Side-chain chemistry of a nanobody against a Myxococcales carrier domain

The target was a carrier domain-containing protein from a Myxococcales bacterium, and the sequence used may be just one domain of it.

Target sequence: MNHTAEHIERLLLKEIADVCPELSASELRVDASLTADLGLDSLCLTSLFSMIKREIGAIELSSWFIRASNSGIDTIASLAEHLACAAQRRAA

The site lay along a helix near the target's N-terminus and the stretch that follows, a surface mixing charged and aliphatic side chains. The binder was a 121-residue nanobody, numbered here sequentially rather than by an antibody scheme.

Starting nanobody: EVQLVESGGGLVQPGGSLRLSCAASGRSISDYDMGWFRQAPGKGRELVASILSVKDVTYYPDSVEGRFTISRDNAKRMVYLQMNSLRAEDTAVYYCAADKYDLYSDTADYWGQGTQVTVSS

Computed backbone of the complex, before any changes:
Amino acid sequence: MNHTAEHIERLLLKEIADVCPELSASELRVDASLTADLGLDSLCLTSLFSMIKREIGAIELSSWFIRASNSGIDTIASLAEHLACAAQRRAA
Amino acid sequence: EVQLVESGGGLVQPGGSLRLSCAASGRSISDYDMGWFRQAPGKGRELVASILSVKDVTYYPDSVEGRFTISRDNAKRMVYLQMNSLRAEDTAVYYCAADKYDLYSDTADYWGQGTQVTVSS
């Protein structure tokens, strides 16, 4: 199954909505920063990264997360784009 | 089993509006992610709106953002797509789809038969 960035955005929104009960539907936007806007704690992040490994693949996320959060571009959309790009390289 | 039946398609002028309906039967749709896909002749099926079972989170691709609105009424087992500011490129067969886990064009559990929307100047 090919994962487009748009498909991955929907998967990320679904997981965050499911595992982060305090977030409302209006807060769950693809341009929302995981840290600055959504305020995901370590439990939510662990669940999100576990879903990524299960559904998309074992993609290294630590270096992406450090760079993106330091630059303020750690959005759902940016993560989805990173994952779509990484998944294409692993397609076999 | 869930059976999905779309309605509300038709011919409309550019700039016009249509409201599509999707009636679900067989069981409750409250646990399902619901979506609308469209397929123009010679093209693949693409998502135009989805609404998650969790928190009713909605999603729209850029091509329809601000123009289309999905909603659901679980008690009536209905899903709606309000389409405003229609353009010629919106011409397609529109399909309602349901899935519990991953609503995607190749893997959705249930599909309707489709309803034609034609936008012509």
């Amino acid at each position: 199954m090919n994962h487009t960035a748009e498909h991955i955005e929907r998967l990320l929104l679904k997981e965050i909505a499911d595992v982060c009960p305090e977030l409302s539907a209006s807060e769950l936007r693809v341009d929302a920063s995981l840290t600055a806007d959504l305020g995901l704690d370590s439990l939510c992040l662990t669940s999100l990264f576990s879903m990524i490994k299960r559904e998309i693949g074992a993609i290294e996320l630590s270096s992406w997360f450090i760079r993106a959060s330091n630059s303020g571009i750690d959005t759902i959309a940016s993560l989805a784009e990173h994952l779509a790009c990484a998944a294409q390289r692993r397609a076999a | 089993e869930v059976q999905l039946v779309e309605s509300g398609g038709g011919l409309v002028q550019p700039g016009g509006s249509l409201r599509l309906s999707c009636a679900a039967s067989g069981r409750s749709i409250s646990d399902y992610d619901m979506g609308w896909f469209r397929q123009a002749p010679g093209k693949g099926r693409e998502l135009v709106a989805s609404i998650l079972s969790v928190k009713d989170v909605t999603y729209y691709p850029d091509s329809v953002e601000g123009r289309f609105t999905i909603s659901r009424d679980n008690a009536k087992r209905m899903v709606y797509l309000q389409m405003n500011s229609l353009r010629a490129e919106d011409t397609a067969v529109y399909y309602c789809a349901a899935d519990k886990y991953d609503l995607y064009s190749d893997t959705a559990d249930y599909w309707g038969q489709g309803t034609q929307v034609t936008v012509s100047s």

All structures and binding outcomes below were predictions, with no affinity measurement behind them. At the outset, the binder's CDR2 lay across target residues from Glu9 to Val30, and its CDR3 met the helix between His7 and Lys14. Binder Asp33, in CDR1, formed a salt bridge with target Lys14, while framework Leu47 leaned on target Arg10. At each step a script edited the incumbent, meaning the best design so far, and the variant was compared with it.

Step 1. On the matter of Tyr104Gly, in CDR3, predicted binding improved. The tyrosine had rested against target His7, whereas glycine only grazed target Arg10. Losing a contact does not explain a gain, but shedding the ring may have let the loop settle more comfortably against the helix. Gly104 was carried forward.

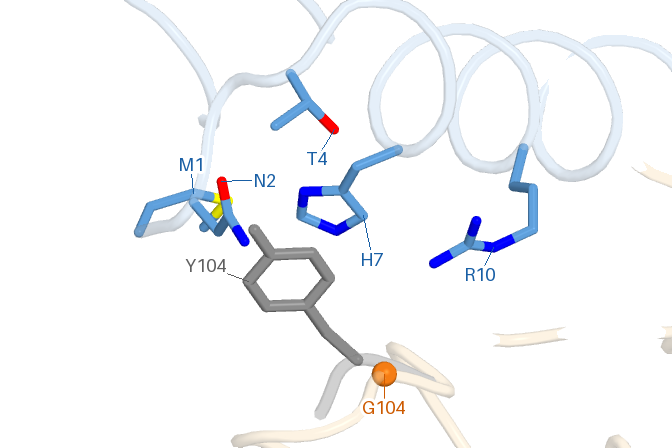
Tyr104Gly near target Thr4, His7 and Arg10, with the old side chain in gray, the new residue in orange and target residues in blue. The close-ups each come from a single predicted structure, whose polar contacts are dashed; some don't hold up in repeat predictions, and the text doesn't count them.

Step 2. The Tyr59Phe change, in CDR2, seemed to hurt predicted binding badly. Tyrosine had hydrogen-bonded to target Glu9 and lain against Glu9, Arg10, Leu13 and Val30. With phenylalanine, the complex could not be modelled reliably. Since the two residues differ only by a hydroxyl, the bond to Glu9 was probably important.

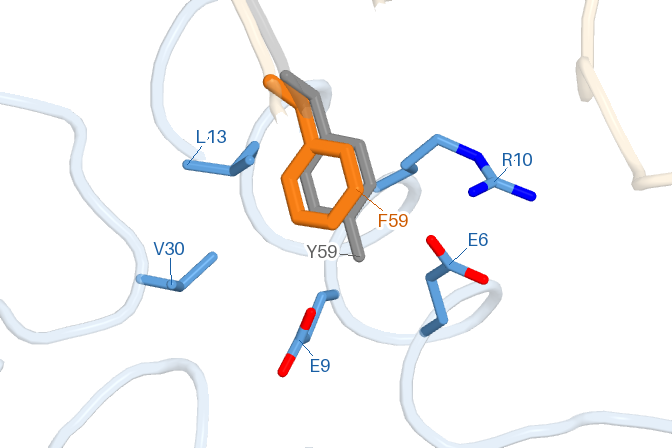
Tyr59Phe with target Glu9, Arg10, Leu13 and Val30.

Step 3. Variant Lys55Gly, in CDR2, was predicted to be strongly affinity-lowering. The lysine had hydrogen-bonded to the backbone of target Ala17 and Cys20 and rested on Leu23; without it, no dependable placement emerged. Carbonyls left exposed where a helix ends are good partners for an ammonium group, and glycine has no side chain to offer them.

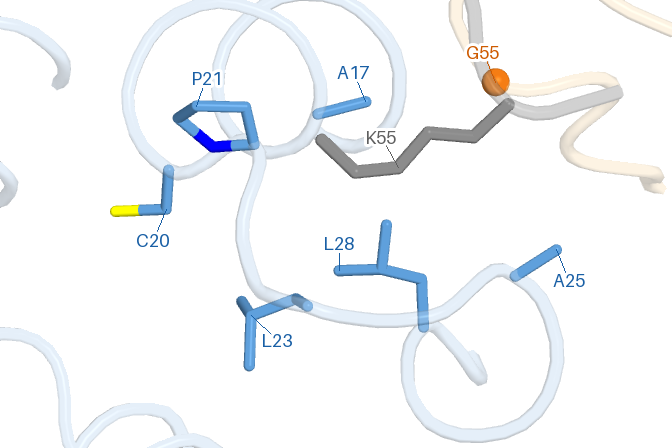
Lys55Gly with target Ala17, Cys20 and Leu23.

Step 4. The predicted binding call for Tyr59Trp/Tyr101Arg was a gain. In CDR2, tryptophan kept the hydrogen bond to target Glu9, as its ring NH allows. It still covered Arg10 and Leu13 and now reached Glu6, though it gave up packing with Glu9 and Val30. In CDR3, Tyr101 had only brushed target Lys14, whereas Arg101 bonded to it through its own backbone.

Nearby, binder Lys55 exchanged its packing with target Leu23 for a hydrogen bond to that residue's backbone and settled against Ala17, while binder Val57 reached target Leu13. Neither edit could be credited alone, and both entered the incumbent.

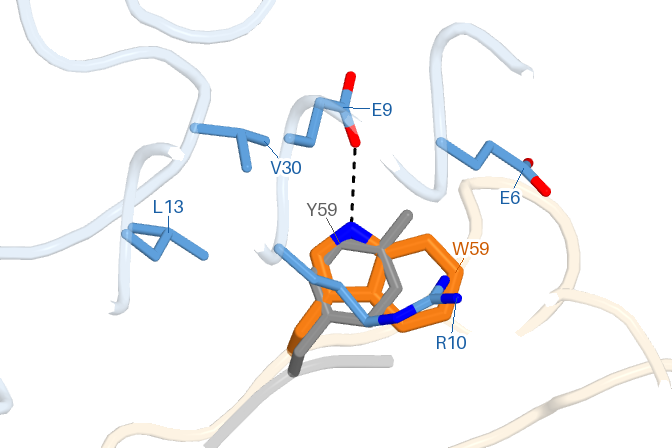
Tyr59Trp with target Glu6, Glu9, Arg10 and Leu13.

Step 5. If tested, Val57Ser, in CDR2, would be expected to fall far behind the incumbent. Valine had nestled among target Leu13, Ala25 and Leu28, and the serine variant yielded no trustworthy complex. A small polar side chain presumably covered this hydrophobic patch poorly.

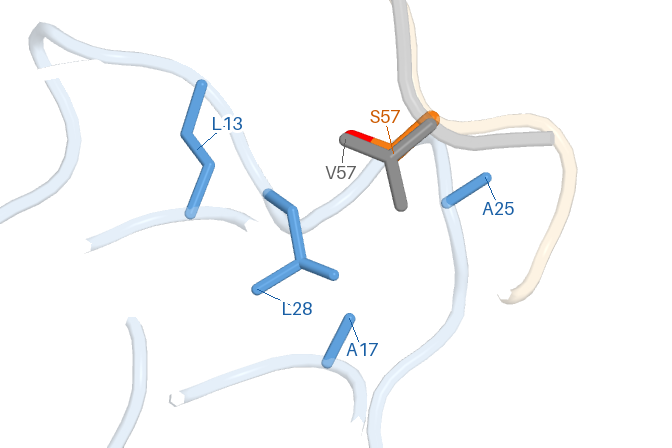
Val57Ser with target Leu13, Ala25 and Leu28.

Step 6. As for Leu52Glu, in CDR2, predicted binding suffered. Both side chains lay against target Lys14, but glutamate made no salt bridge with it, and a new contact between binder Val54 and target Asp18 did not compensate. Much of a lysine is hydrocarbon, so leucine may have suited this spot better than a partly buried, unpaired charge.

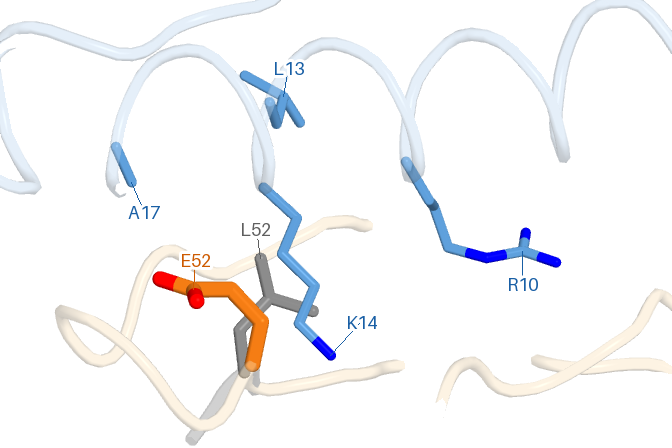
Leu52Glu with target Leu13, Lys14 and Ala17.

Step 7. The Lys55Leu/Ser105Leu change appeared to do great harm to predicted binding. Lys55 had bonded to the backbone of target Ala17, Cys20 and Leu23, while Ser105, in CDR3, had only skirted target Thr4 and Arg10. The variant could not be placed with confidence. Given step 3, losing the lysine was the likelier cause, although the two edits were not separated.

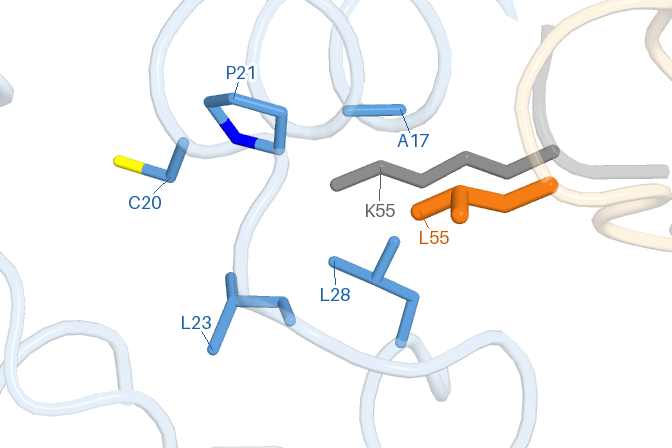
Lys55Leu with target Ala17, Cys20 and Leu23.

Step 8. Variant Arg101Asp, in CDR3, was computed to be roughly affinity-preserving. The hydrogen bond to target Lys14 survived the charge reversal, as might be expected of a bond made by the binder's main chain. The side chain's charge therefore seemed to matter little, and the incumbent kept Arg101.

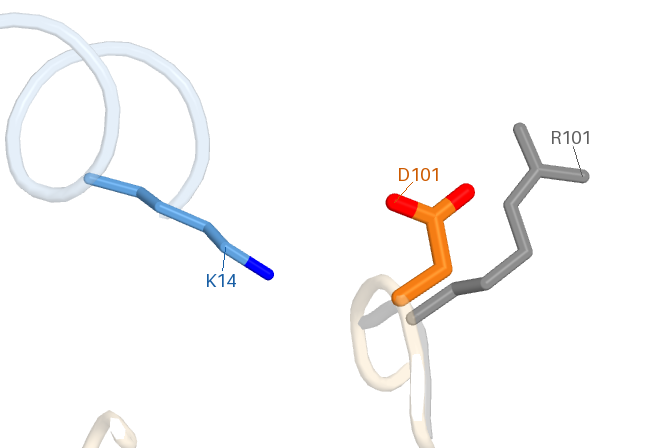
Arg101Asp with target Lys14.

Step 9. For Gly104Pro, the predicted binding call was a loss. In the incumbent, Gly104 by now made a backbone hydrogen bond to target Arg10, but proline came only into glancing contact with that residue. Binder Lys55 added a bond to the backbone of target Pro21, without rescuing the variant. Since glycine also outdid tyrosine here, the loop may have needed its small size or conformational freedom.

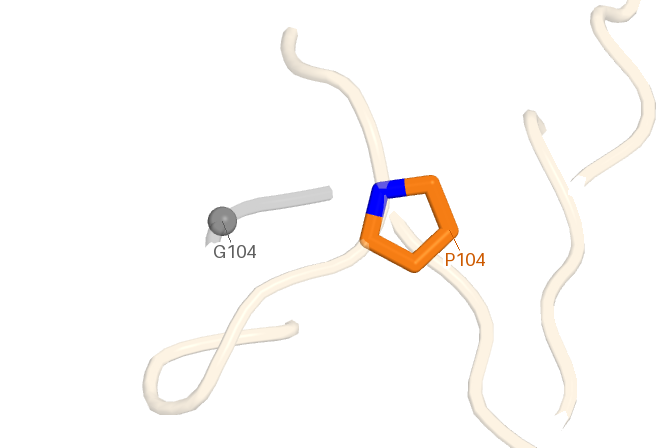
Gly104Pro, with the old binder laid onto the new pose and no target residue near enough to be drawn.

Step 10. Put to a test, Leu103Tyr, in CDR3, would be predicted to trail the incumbent. Leu103 had bonded through its backbone to target Arg10. Tyrosine lost that bond and merely brushed target His7 and Glu55. The larger ring may have displaced the loop, showing how even a main-chain contact can depend on the side chain.

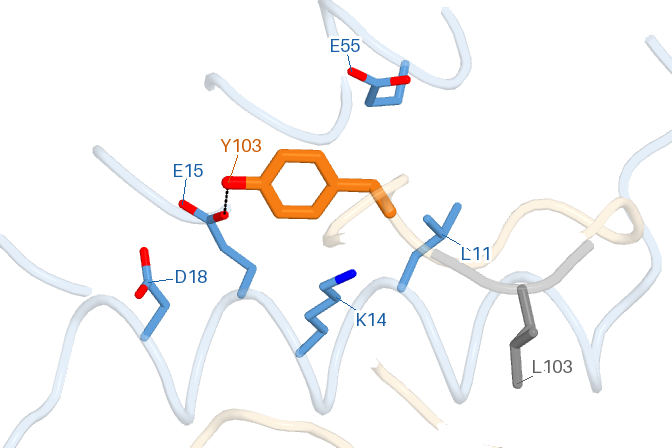
Leu103Tyr, with the old binder laid onto the new pose, near target Leu11, Lys14 and Glu55.

Step 11. In the case of Trp59Asn, predicted binding suffered severely. Tryptophan had covered target Glu6, Arg10 and Leu13 while bonding to Glu9, and asparagine gave no credible arrangement of the two proteins. Its amide can donate a hydrogen bond, but it probably lacked the reach and surface of the ring.

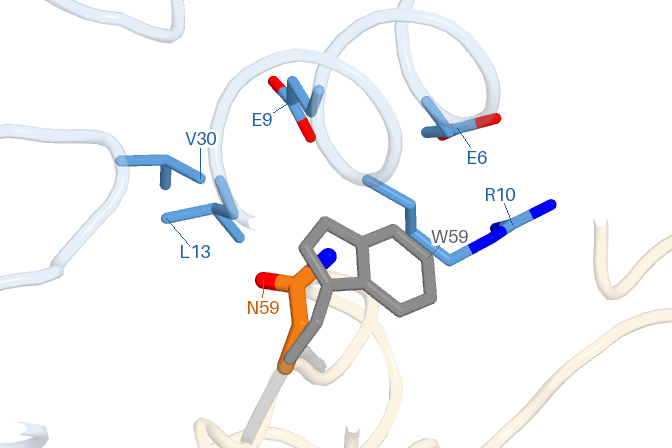
Trp59Asn with target Glu6, Glu9, Arg10 and Leu13.

Step 12. The Trp59Arg change seemed highly damaging to predicted binding. Arginine could in principle have paired with target Glu9, yet no reliable complex was found. It may have replaced the ring's packing poorly while bringing positive charge close to target Arg10. Among the residues tried here, only those combining an aromatic ring with a hydrogen-bond donor had held the interface.

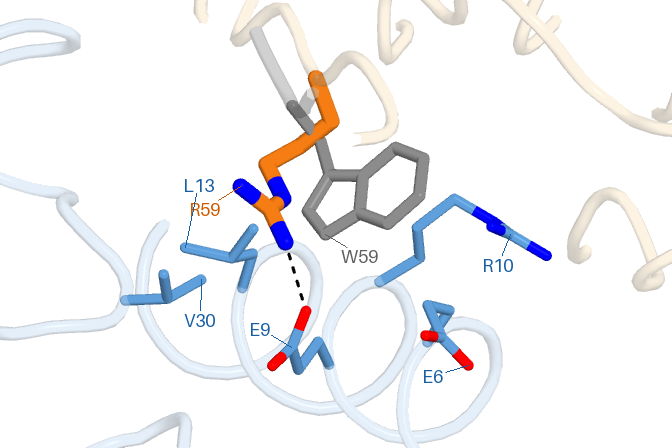
Trp59Arg with target Glu6, Glu9, Arg10 and Leu13.

Step 13. Variant Lys55Val came out as sharply affinity-lowering in the prediction, and its position on the target was left uncertain. Valine is short and nonpolar, so it could not reproduce the lysine's bonds to the backbone of target Ala17, Cys20 and Leu23. Together with glycine, it suggested that simply having a side chain here was not enough.

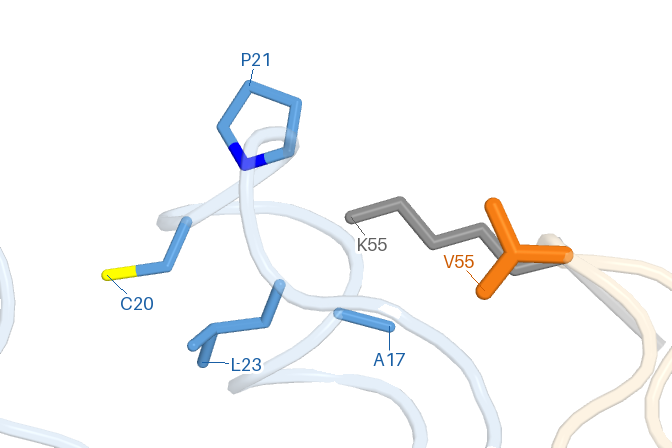
Lys55Val with target Ala17, Cys20 and Leu23.

Step 14. The computed binding call for Asp33Gln/Lys55Phe was a large loss. The edits removed both the charge that paired with target Lys14 and the amine that bonded to the target's backbone, and no convincing complex remained. Earlier results made the loss of Lys55 a plausible cause by itself, so the effect of Gln33 stayed unknown.

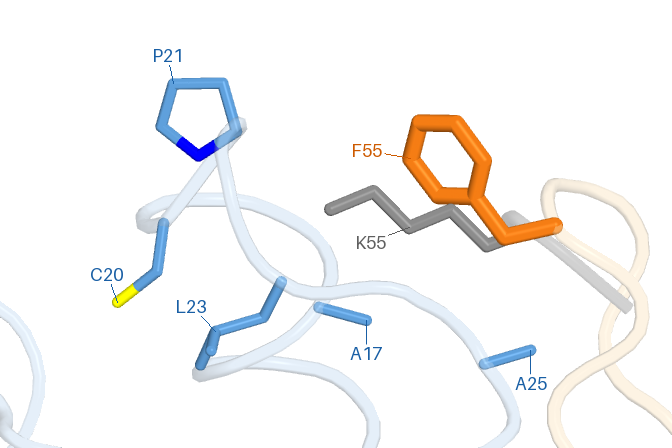
Lys55Phe, with the variant laid onto the earlier design's pose, near target Ala17, Cys20 and Leu23.

Step 15. If Ser105Tyr were tested, it would be expected to finish behind the incumbent. Serine and tyrosine alike made only marginal contact with target Thr4 and Arg10. The added bulk gained nothing, but the contacts did not reveal why it carried a cost.

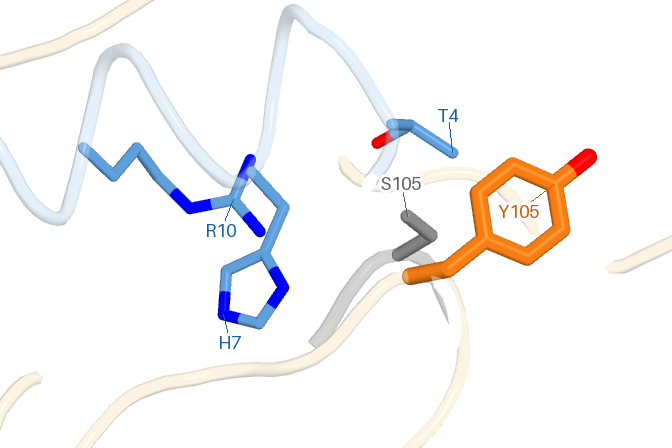
Ser105Tyr with target Thr4, His7 and Arg10.

Step 16. With Val54Tyr/Val57Gly, both in CDR2, predicted binding suffered heavily, and the binder could not be reliably positioned. Val54 had lain against target Lys14 and Ala17, and Val57 against Leu13, Ala25 and Leu28. Uncovering that hydrophobic patch could account for the result, as in step 5. Tyrosine might also have crowded the helix, but it was never tried alone.

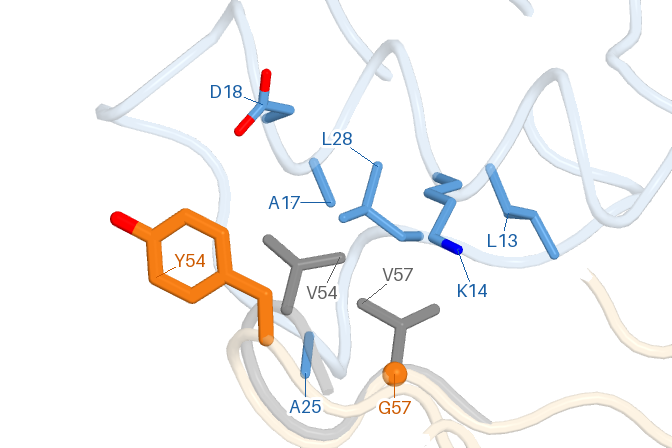
Val54Tyr/Val57Gly, with the variant laid onto the earlier design's pose, near target Leu13, Lys14, Ala17, Ala25 and Leu28.

Step 17. The Ser50Thr change, in CDR2, seemed to do next to nothing to predicted binding. Threonine, larger by a methyl group, turned a faint contact with target Arg10 into real packing. Binder Leu52 also reached target Leu13, and binder Val54 reached target Asp18. These additions brought no clear advantage, so Ser50 stayed.

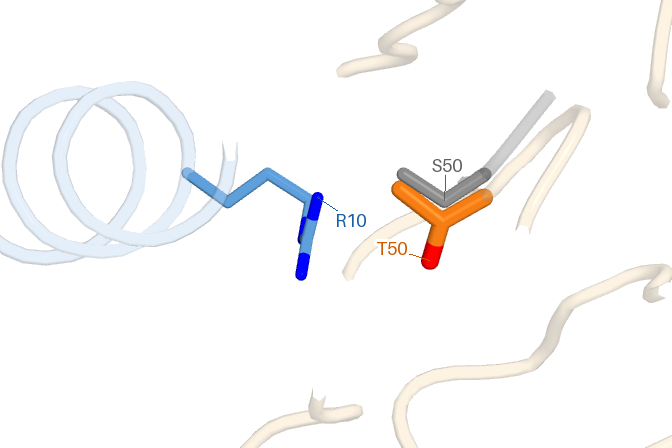
Ser50Thr with target Arg10.

Step 18. Variant Asp33Glu, in CDR1, was modelled as about affinity-preserving. The longer acid formed its salt bridge with target Arg10 instead of Lys14, and the extra Leu52 and Val54 contacts of step 17 reappeared. One ion pair had apparently substituted for another, and the incumbent retained Asp33.

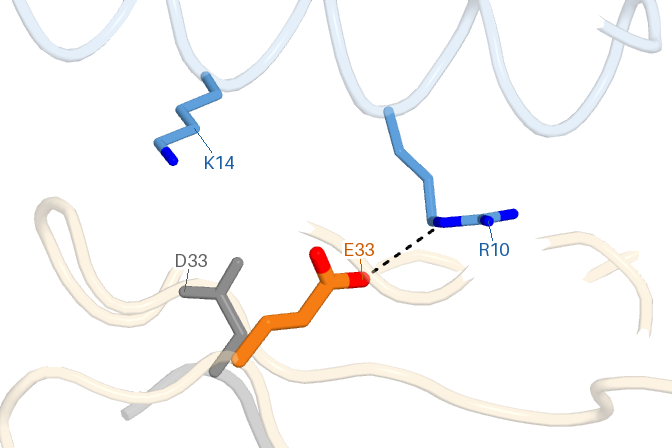
Asp33Glu with target Arg10 and Lys14.

Step 19. The binding call for Ser105Asp was a predicted gain. Where serine had hardly reached target Thr4 and Arg10, aspartate hydrogen-bonded to Thr4, sat against it and formed a salt bridge with Arg10. These interactions apparently outweighed the nearby negative charge of target Glu6. Unlike tyrosine, this short acid offered a charge complementary to the arginine, and it was kept.

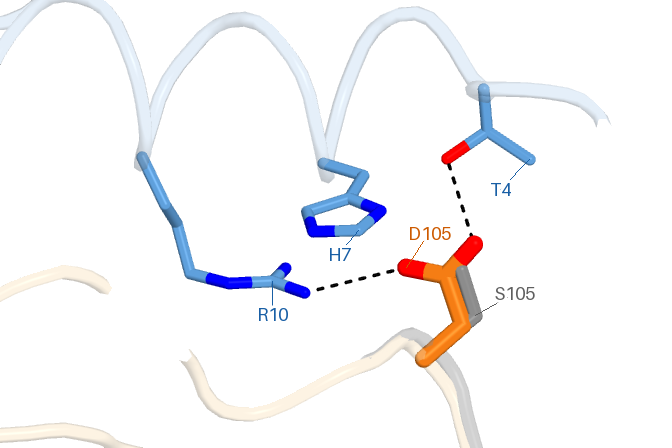
Ser105Asp with target Thr4, His7 and Arg10.

The best design overall was thus Tyr59Trp/Tyr101Arg/Tyr104Gly/Ser105Asp. It was predicted to bind far better than the starting nanobody, although confidence in its modelled interface was only moderate.

Final nanobody: EVQLVESGGGLVQPGGSLRLSCAASGRSISDYDMGWFRQAPGKGRELVASILSVKDVTWYPDSVEGRFTISRDNAKRMVYLQMNSLRAEDTAVYYCAADKRDLGDDTADYWGQGTQVTVSS

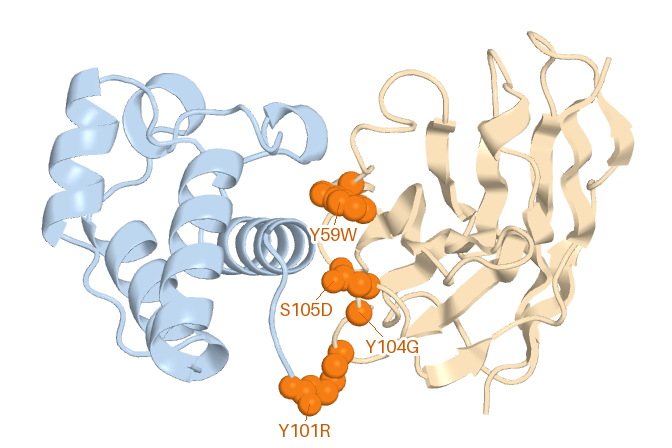
The whole final complex, with the target in pale blue, the binder in pale orange and side chains that differ from the start as orange spheres.

For this target, the predictions favored a binder anchored by three CDR2 positions. Position 55 called for lysine to bond to the target backbone at Ala17, Cys20 and Leu23. Position 57 called for a hydrophobic side chain, valine here, over target Leu13, Ala25 and Leu28. Position 59 called for an aromatic donor, tryptophan or tyrosine, able to bond to target Glu9 while covering Arg10 and Leu13.

Around these anchors, the models favored leucine at 52 against target Lys14, and a CDR3 that met target Arg10 through the backbones of Leu103 and Gly104 and the carboxylate of Asp105. Binder Asp102 kept its hydrogen bond to target His7 but was never varied. There was latitude for either acid at 33, serine or threonine at 50, and either charge at 101.

The predictions argued against nonpolar replacements at 55, serine at 57, glutamate at 52, proline at 104 and tyrosine anywhere from 103 to 105. At 59, they argued against giving up either the ring or its hydrogen-bond donor.